Substitutions in a nanobody designed against an XkdF domain-containing protein

The target was the phage-like element PBSX protein XkdF domain-containing protein.

Target sequence: MSLPTYKLVISDNENDKTEVDFVGLVDRPAIERDFLAFKEKQMLFIEDEDQRIVTGPAMVPDMPIFRKDKEYGEYYVVFEADTISKIVQRFFKKGYQGNINLDHKRKDLVADSVFFESWIVDREKGKQPLKGMDDLPDGTWFLSAKINNDEAWEKIKAGEVKGFSVEGVFEFLEVSEPDPEEEMLEMISQYLGESDVE

Starting nanobody, numbered sequentially along the chain: EVQLVESGGGVVQPGGSLRLSCAASGFTFSKYNMSWVRQAPGKGPEWVSWIYYTGIFTFYADSVKGRFTISRDNSKNTLYLQMNSLRPEDTALYYCARDVFYSGKLLYEYSSQGTLVTVSS

Predicted structure:
Amino acid sequence: MSLPTYKLVISDNENDKTEVDFVGLVDRPAIERDFLAFKEKQMLFIEDEDQRIVTGPAMVPDMPIFRKDKEYGEYYVVFEADTISKIVQRFFKKGYQGNINLDHKRKDLVADSVFFESWIVDREKGKQPLKGMDDLPDGTWFLSAKINNDEAWEKIKAGEVKGFSVEGVFEFLEVSEPDPEEEMLEMISQYLGESDVE
Amino acid sequence: EVQLVESGGGVVQPGGSLRLSCAASGFTFSKYNMSWVRQAPGKGPEWVSWIYYTGIFTFYADSVKGRFTISRDNSKNTLYLQMNSLRPEDTALYYCARDVFYSGKLLYEYSSQGTLVTVSS
Repeated sequence: MSLPTYKLVISDNENDKTEVDFVGLVDRPAIERDFLAFKEKQMLFIEDEDQRIVTGPAMVPDMPIFRKDKEYGEYYVVFEADTISKIVQRFFKKGYQGNINLDHKRKDLVADSVFFESWIVDREKGKQPLKGMDDLPDGTWFLSAKINNDEAWEKIKAGEVKGFSVEGVFEFLEVSEPDPEEEMLEMISQYLGESDVE
Repeated sequence: EVQLVESGGGVVQPGGSLRLSCAASGFTFSKYNMSWVRQAPGKGPEWVSWIYYTGIFTFYADSVKGRFTISRDNSKNTLYLQMNSLRPEDTALYYCARDVFYSGKLLYEYSSQGTLVTVSS
């Protein structure tokens, strides 16, 4: 990656307000700044046009997500499968299944719409990715939404919505930052030194 | 022991094409995201491209978008970089790298060998 990439987690204490609280309908799912290949990939499937149902992945384990904020500038983040599982459990426990917006704009709430299917891919338990997305790994969070909002539905039909994107508050995993070259040299030095002396 | 062995470099004229390969061994290749990194003479390493471990997602540096294509064959434990419309500024030593996380930060683990690409008239 041309930018630094970090793991994000949520606190085990649900009162610390680390969570996903919204899922947006977006034209550029999650990774829009430097990644043309992801930008072009359709990640939202119209499962039922008459019932206005769409399905797609909301979170994919270990996939870089672009972030830009005033404190840390530009970077990428990833979520492990275990973190995604905790996020999903908290999302539904707190009743956020109606929290849908357009393009991460809080004023563009997708009213009268709901996430009504949710699963985490686990092939050993028969929980498969959506047909046509067979390369998505175990631990992927899939959602289905009923879109009763006319404006949002027209954008979906027009191909202006490419996928889901999560919003929330997260923590960086606490780190010590070794350089890979430093770590490699350190291991070699330790090995060679032990061989020589002993 | 993790081993990454690059091949396919050479001398090519501007506008030409090359395909780089990286043979991986000593780890479960299909469980790791992979990158290409290059180092031009007298410069620091530059990240070039990235591919998700299933192959479904790819990312490119702006300098190579539309000209380079990363791919992988998990059944052969091999990573590829198709380089088209080569320019003199693409002259570099090219490394394949395994993405690893150490204490929550992404690091690139690569060999010291690489494969040399020279683009000249």

All structures and binding outcomes are predictions drawn from modeled interfaces, and none was measured.

The first variant, Leu106Lys + Leu107Pro, greatly underperformed the starting design in silico. In the binder's CDR3 loop, Leu106 had formed a backbone hydrogen bond with Thr5 of a target strand and packed against it, while Leu107 had no consistent partner. The variant could not be placed reliably on the target. Lysine may have disturbed the packing, or proline may have bent the adjoining backbone, but their effects were not separated. The starting design remained the current lead.

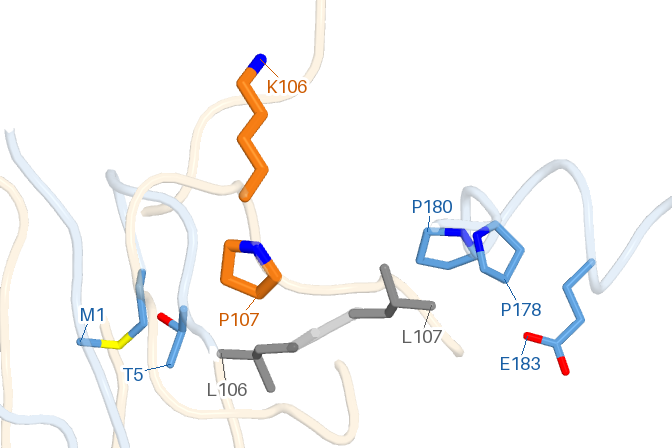
Leu106Lys + Leu107Pro overlaid on the earlier pose, with old side chains in gray, new ones in orange and target residues, including Met1, Thr5 and Pro178, in blue. In every panel, a dashed line is a polar contact in that particular model; the text goes by what most predictions agree on, which may be fewer bonds.

Phe57Lys + Ser103Gly was strongly disfavored by the calculation. Binder Phe57, in CDR2, had rested against target Phe38, Met43 and Met63, whereas Ser103 in CDR3 only grazed the target stretch from Leu173 to Ser176. No dependable binding geometry emerged. A charge among nonpolar side chains was a plausible cost, although added loop flexibility from glycine could also have contributed.

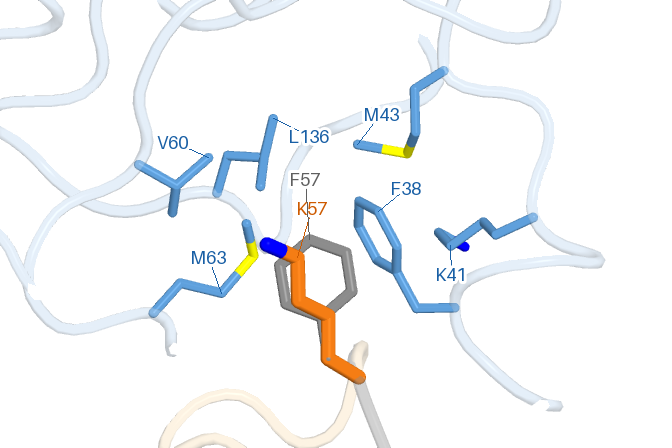
Phe57Lys superimposed on the earlier pose near target Phe38, Met43 and Met63.

Predicted binding was sharply reduced by Thr54Arg. The binder's CDR2 threonine had hydrogen-bonded to the backbone of target Asp135, and the position of the substituted binder was uncertain. Arginine might seem a good match for an aspartate, but the original bond was to the main chain, at a distance that probably suited a short side chain.

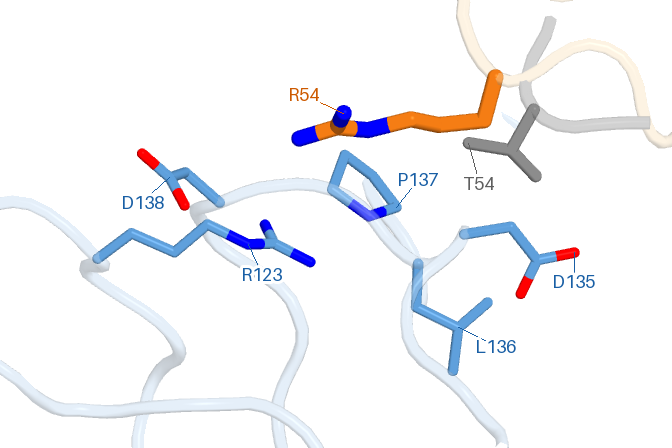
Thr54Arg with target Asp135, Leu136, Pro137 and Asp138.

Tyr52Val + Leu106Ala underperformed the current lead by a wide margin in silico. In CDR2, binder Tyr52 had formed a hydrogen bond to the backbone of target Pro61 and lain against target Asp62, Met63 and Pro137. Valine lacks both the hydroxyl and the broad ring, while alanine at position 106 offers less surface to target Thr5. Either loss could have mattered, and the modeled complex was too uncertain to distinguish them.

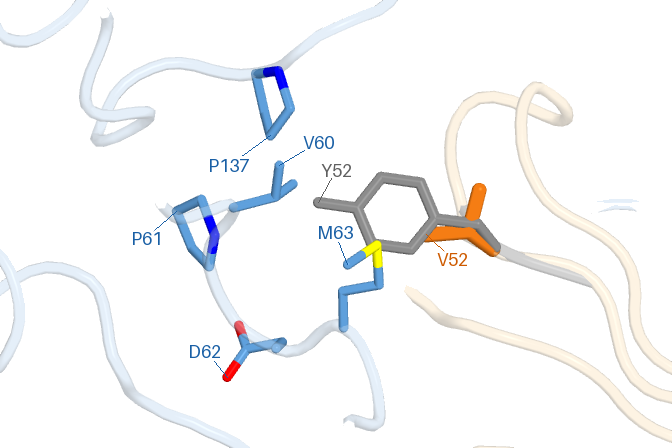
Tyr52Val placed on the earlier pose beside target Pro61, Asp62, Met63 and Pro137.

The calculation heavily disfavored Lys105His. Binder Lys105 had packed against target Tyr6 and lay between Gly104 and Leu106, the CDR3 residues whose backbones paired with the target strand. Contacts for histidine could not be assigned with confidence. The flexible hydrocarbon portion of lysine may have fitted along the tyrosine in a way that a shorter, stiffer imidazole could not.

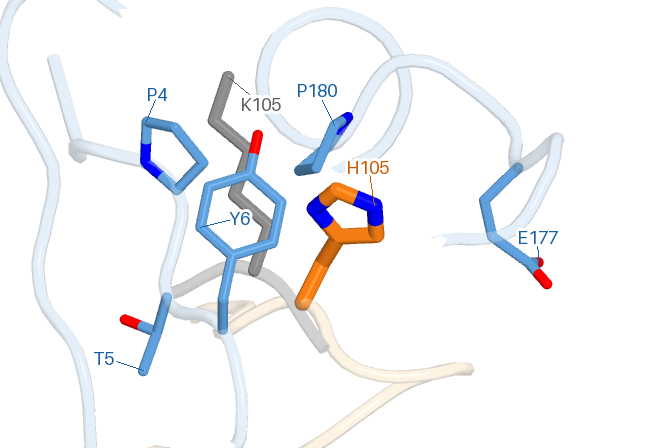
Lys105His with target Pro4, Thr5 and Tyr6.

Thr54His caused a large reduction in predicted binding. It removed the binder hydroxyl that had reached the backbone of target Asp135, and no well-defined complex was obtained. Histidine and arginine can both donate hydrogen bonds, so their shared outcome suggested that the size and geometry of threonine mattered more than polarity alone.

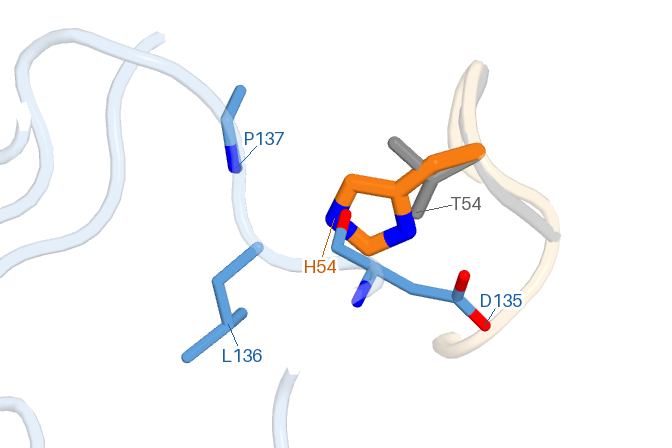
Thr54His overlaid on the earlier pose next to target Asp135, Leu136 and Pro137.

With Asn33Ile + Phe101Leu, predicted binding fell far below that of the current lead. Binder Asn33, in CDR1, had hydrogen-bonded to the backbone of target Asp62, and Phe101 in CDR3 had covered the target strand residues Thr5, Lys7 and Val78. The isoleucine side chain cannot form that bond, and leucine lacks the flat face of phenylalanine. The variant had no reliable orientation, and the loss could not be assigned to either substitution.

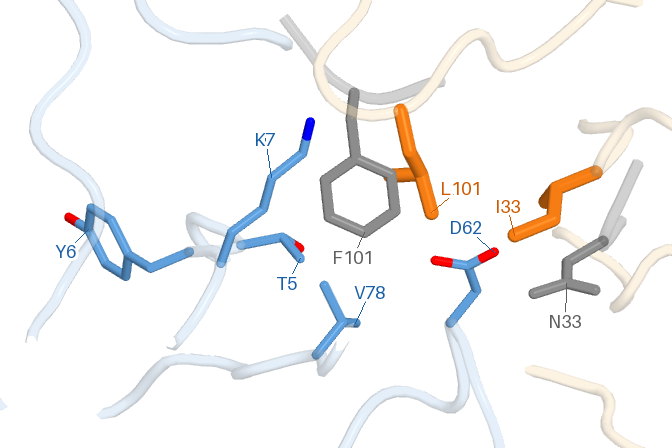
Asn33Ile + Phe101Leu with target Thr5, Lys7, Asp62 and Val78.

Phe59Ser + Leu107Gln outperformed the current lead in silico. At the end of CDR2, binder Phe59 had contacted target Met1, Ile31, Phe35 and Pro64. Serine kept the contact with Phe35 and formed hydrogen bonds to the backbones of target Asp34 and Phe35, suggesting that a small polar side chain suited the edge of this loop. Binder Gln107, like the leucine before it, had no persistent target contact. The contacts pointed to position 59, although neither substitution was tested alone. Both were carried forward in the new lead.

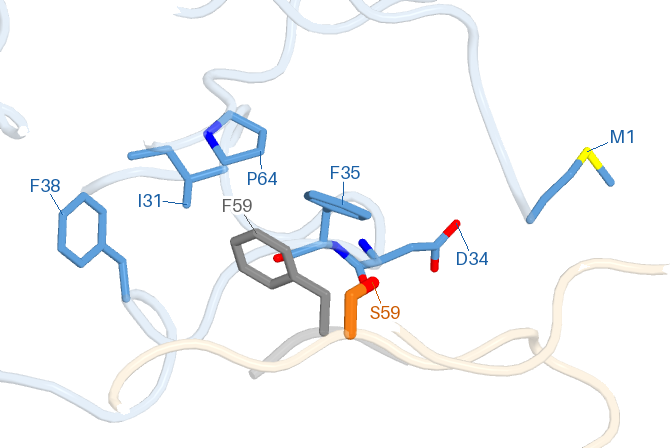
Phe59Ser with target Met1, Ile31, Asp34, Phe35 and Pro64.

On this background, Phe57Asp greatly reduced predicted binding. In the current lead, binder Phe57 lay among target Ala37, Phe38, Met63 and Leu136. The aspartate variant gave no trustworthy placement, consistent with the cost of stripping water from a carboxylate to set it against a hydrophobic patch.

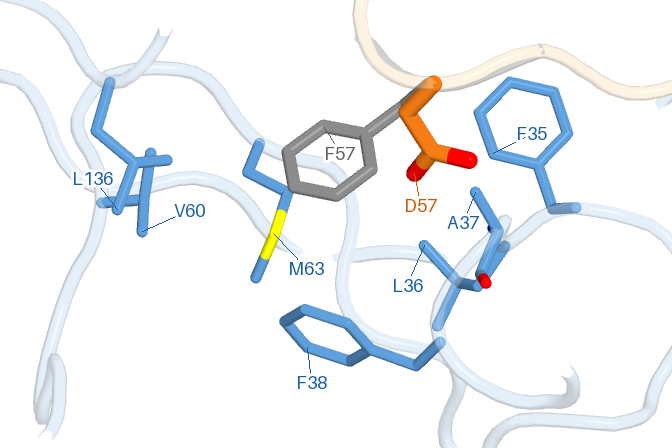
Phe57Asp superimposed on the earlier pose among target Ala37, Phe38, Met63 and Leu136.

Phe57Ala + Glu109Asp was disfavored by a large margin in the calculation. Alanine removed the binder's ring from the same nonpolar target patch, while aspartate shortened a CDR3 side chain that had made no stable contact with the target. The resulting complex was poorly defined, and this variant alone could not show which substitution was responsible.

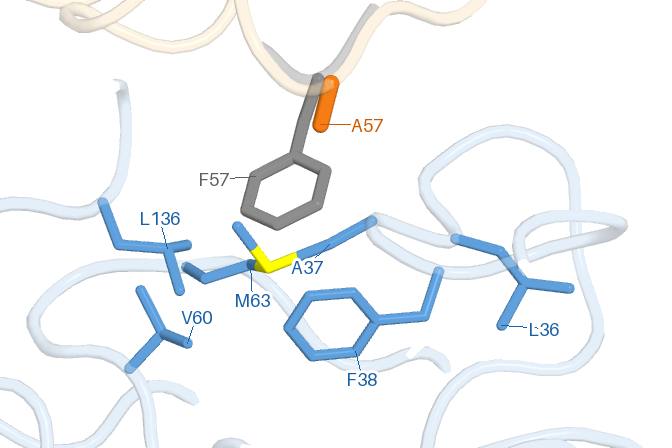
Phe57Ala with target Ala37, Phe38, Met63 and Leu136.

In silico, Tyr53Ser + Gly104Glu severely underperformed the current lead. Binder Tyr53, in CDR2, had leaned on target Pro137, and Gly104 had shared a main-chain hydrogen bond with target Lys7. The new contacts could not be established. Serine gives up the favorable packing of an aromatic ring on proline, and glutamate may have crowded or strained the CDR3 backbone where it met the target strand. Either could account for the result.

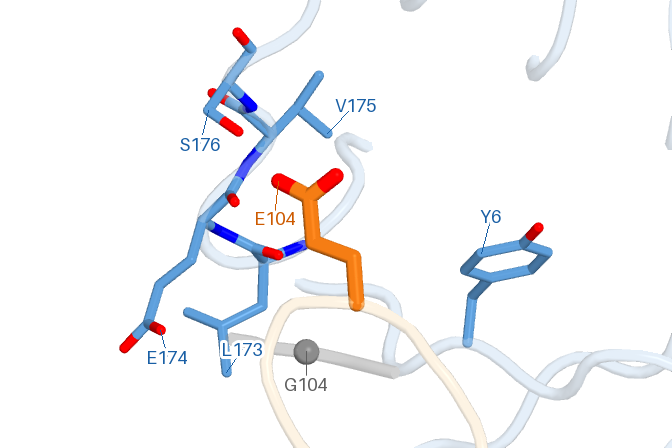
Gly104Glu laid onto the earlier pose near target Tyr6, Leu173, Glu174 and Val175.

Trp50Leu led to a steep drop in predicted binding. At the start of CDR2, binder Trp50 had packed against target Phe35 and Pro64, which belong to separate loops. The leucine variant could not be positioned with confidence. Although still hydrophobic, leucine was probably too small to span the surface covered by the indole.

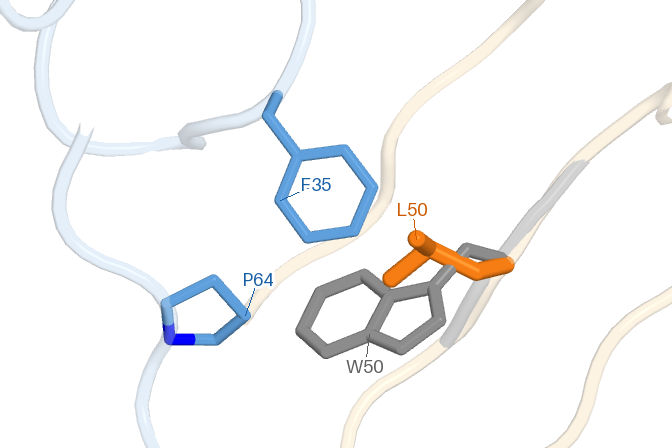
Trp50Leu overlaid on the earlier pose with target Phe35 and Pro64.

Phe57Ala on its own was favored by the calculation. Where the binder's phenylalanine had touched target Ala37, Phe38, Met63 and Leu136, alanine settled against target Phe35 and Met63. The binder shifted, and its Ser59 lost the hydrogen bond to the backbone of target Asp34. A small nonpolar side chain may have allowed a better overall fit that outweighed this loss. Comparison with Phe57Ala + Glu109Asp implicated Glu109Asp in that earlier decline, for reasons the target contacts did not reveal. Phe57Ala joined Phe59Ser + Leu107Gln in the current lead.

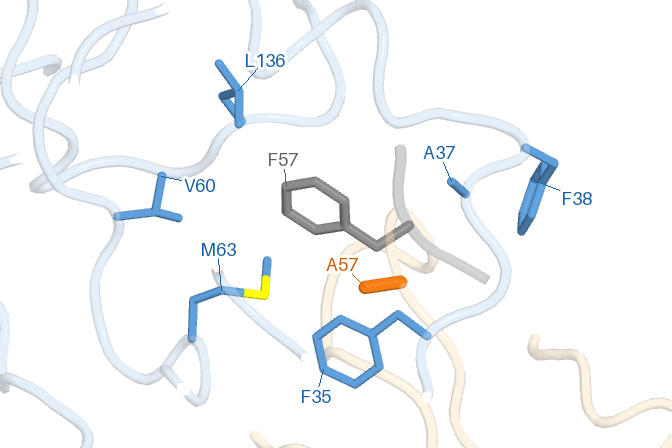
Phe57Ala with target Phe35, Phe38, Met63 and Leu136.

Against the updated lead, Tyr52Ile greatly underperformed in silico. Binder Tyr52 had retained its hydrogen bond to the backbone of target Pro61 and its packing against target Asp62, Met63 and Pro137. With isoleucine, no convincing arrangement was found. This single substitution indicated that a branched hydrophobic side chain could not stand in for the phenol, in agreement with the earlier valine-containing variant.

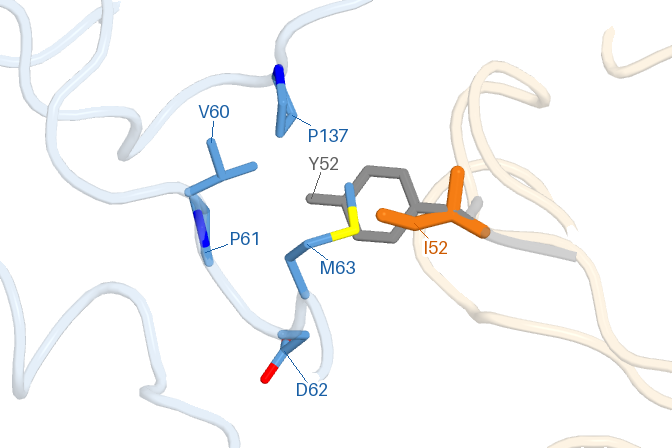
Tyr52Ile placed on the earlier pose beside target Pro61, Asp62, Met63 and Pro137.

Predicted binding was also much reduced by Tyr52Lys. Lysine could in principle donate a hydrogen bond to target Pro61 or pair with target Asp62, but the model was too uncertain to support either interaction. Taken together, the substitutions at binder position 52 suggested a need for a flat ring that packs while holding a hydroxyl in place.

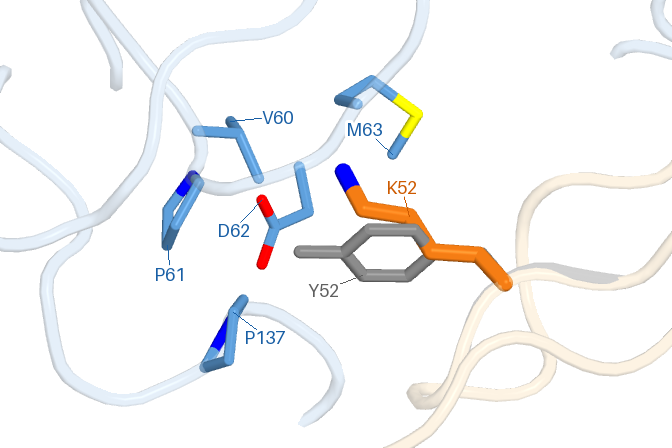
Tyr52Lys superimposed on the earlier pose near target Pro61, Asp62 and Met63.

Leu106Gly was strongly disfavored by the calculation. Binder Leu106 had both packed against target Thr5 and bonded to its backbone, whereas glycine kept no lasting target contact and the binder moved. Glycine has the main-chain groups needed for that bond, so the leucine side chain probably helped hold this part of CDR3 against the strand. The earlier variants containing lysine or alanine here were consistent with this reading.

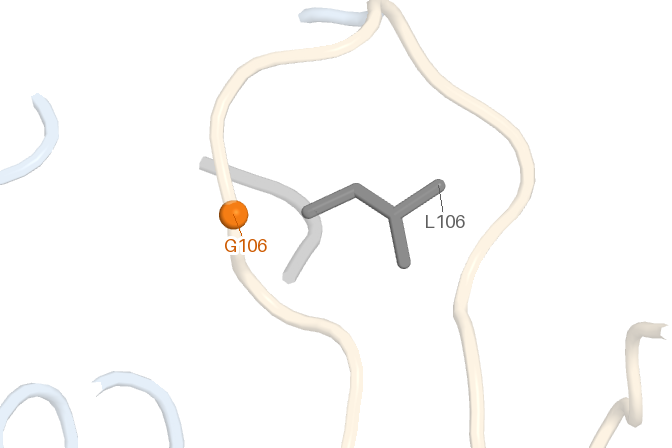
Leu106Gly with the previous binder laid onto the new pose and no target residue near enough to be drawn.

Tyr110Met reduced predicted binding by a large amount. Neither tyrosine nor methionine at this binder position, at the end of CDR3, engaged the target consistently, yet the binder shifted. Direct contacts did not explain the result. One possibility was that the aromatic ring supported the conformation of the loop.

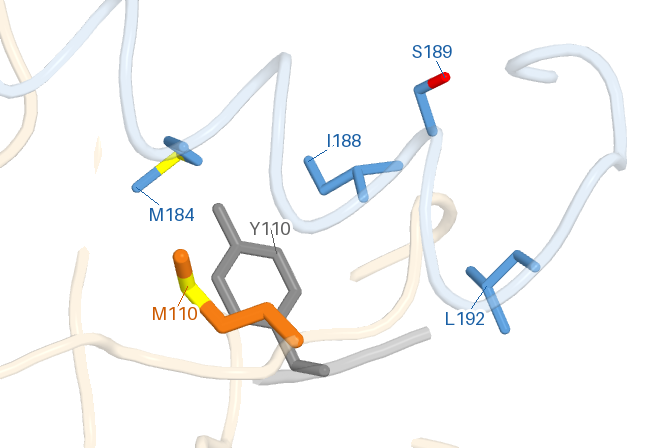
Tyr110Met with target Met184, Ile188, Ser189 and Leu192.

Ala57Arg + Tyr110Ala fell far short of the current lead in silico. Arginine introduced a long, charged side chain where binder Ala57 had met target Phe35 and Met63, and alanine removed the ring at position 110, which had no regular target partner. The binding mode was left unresolved. Both substitutions were plausible liabilities, since a charge at position 57 and a replacement of Tyr110 had each been disfavored alone.

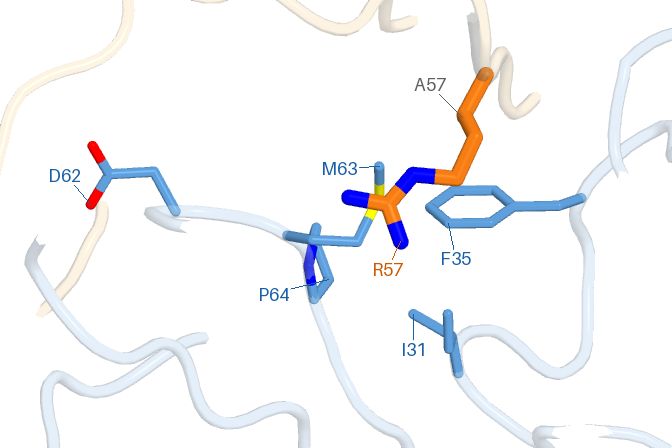
Ala57Arg overlaid on the earlier pose with target Phe35, Asp62, Met63 and Pro64.

The best design overall carried Phe57Ala + Phe59Ser + Leu107Gln. Its predicted binding was greatly improved over that of the starting design, and its interface was modeled with moderate confidence.

Final sequence: EVQLVESGGGVVQPGGSLRLSCAASGFTFSKYNMSWVRQAPGKGPEWVSWIYYTGIATSYADSVKGRFTISRDNSKNTLYLQMNSLRPEDTALYYCARDVFYSGKLQYEYSSQGTLVTVSS

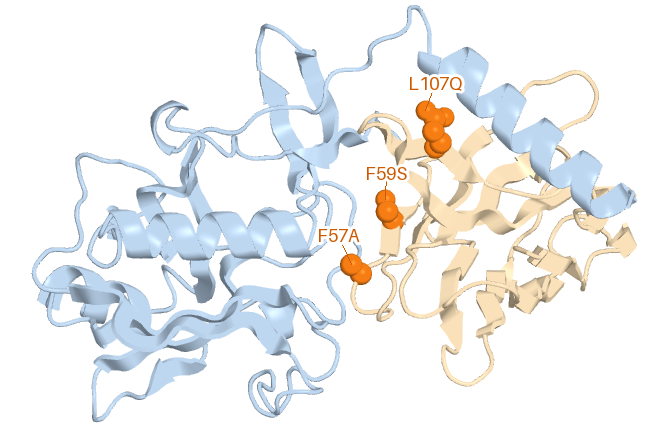
The whole final complex, with the target in pale blue, the binder in pale orange and the side chains from Phe57Ala + Phe59Ser + Leu107Gln as orange spheres.

Overall, the predictions favored a binder that combined hydrogen bonds to the target backbone with aromatic packing. Around the target loops containing Pro61 to Pro64 and Asp135 to Pro137, they preferred a broad indole at binder position 50, tyrosine at 52 and a short hydroxyl-bearing side chain at 54. Binder Asn33 and Tyr53 added a backbone hydrogen bond and proline packing, respectively, although neither was varied alone. Along the target strand from Thr5 to Lys7, the favored arrangement paired the backbones of binder Gly104 and Leu106 with the strand, supported by the side chains of Phe101, Lys105 and Leu106.

Near target Phe35, the calculation favored small binder residues: alanine at position 57 and serine at 59, the latter introduced together with Gln107 and retaining only a packing contact in the final model. Binder Trp47 and Tyr108 engaged the start of the target chain, Ile56 packed against target Lys39, Gln42, Asp135 and Leu136, and Lys65 formed a salt bridge with target Asp34, but these positions were not varied. The predictions argued against charge at binder position 57, bulkier residues at 54, loss of the rings at 50 and 52, histidine at 105 and removal of the side chain at 106. They also favored keeping binder Glu109 and Tyr110, even though neither made a persistent contact with the target.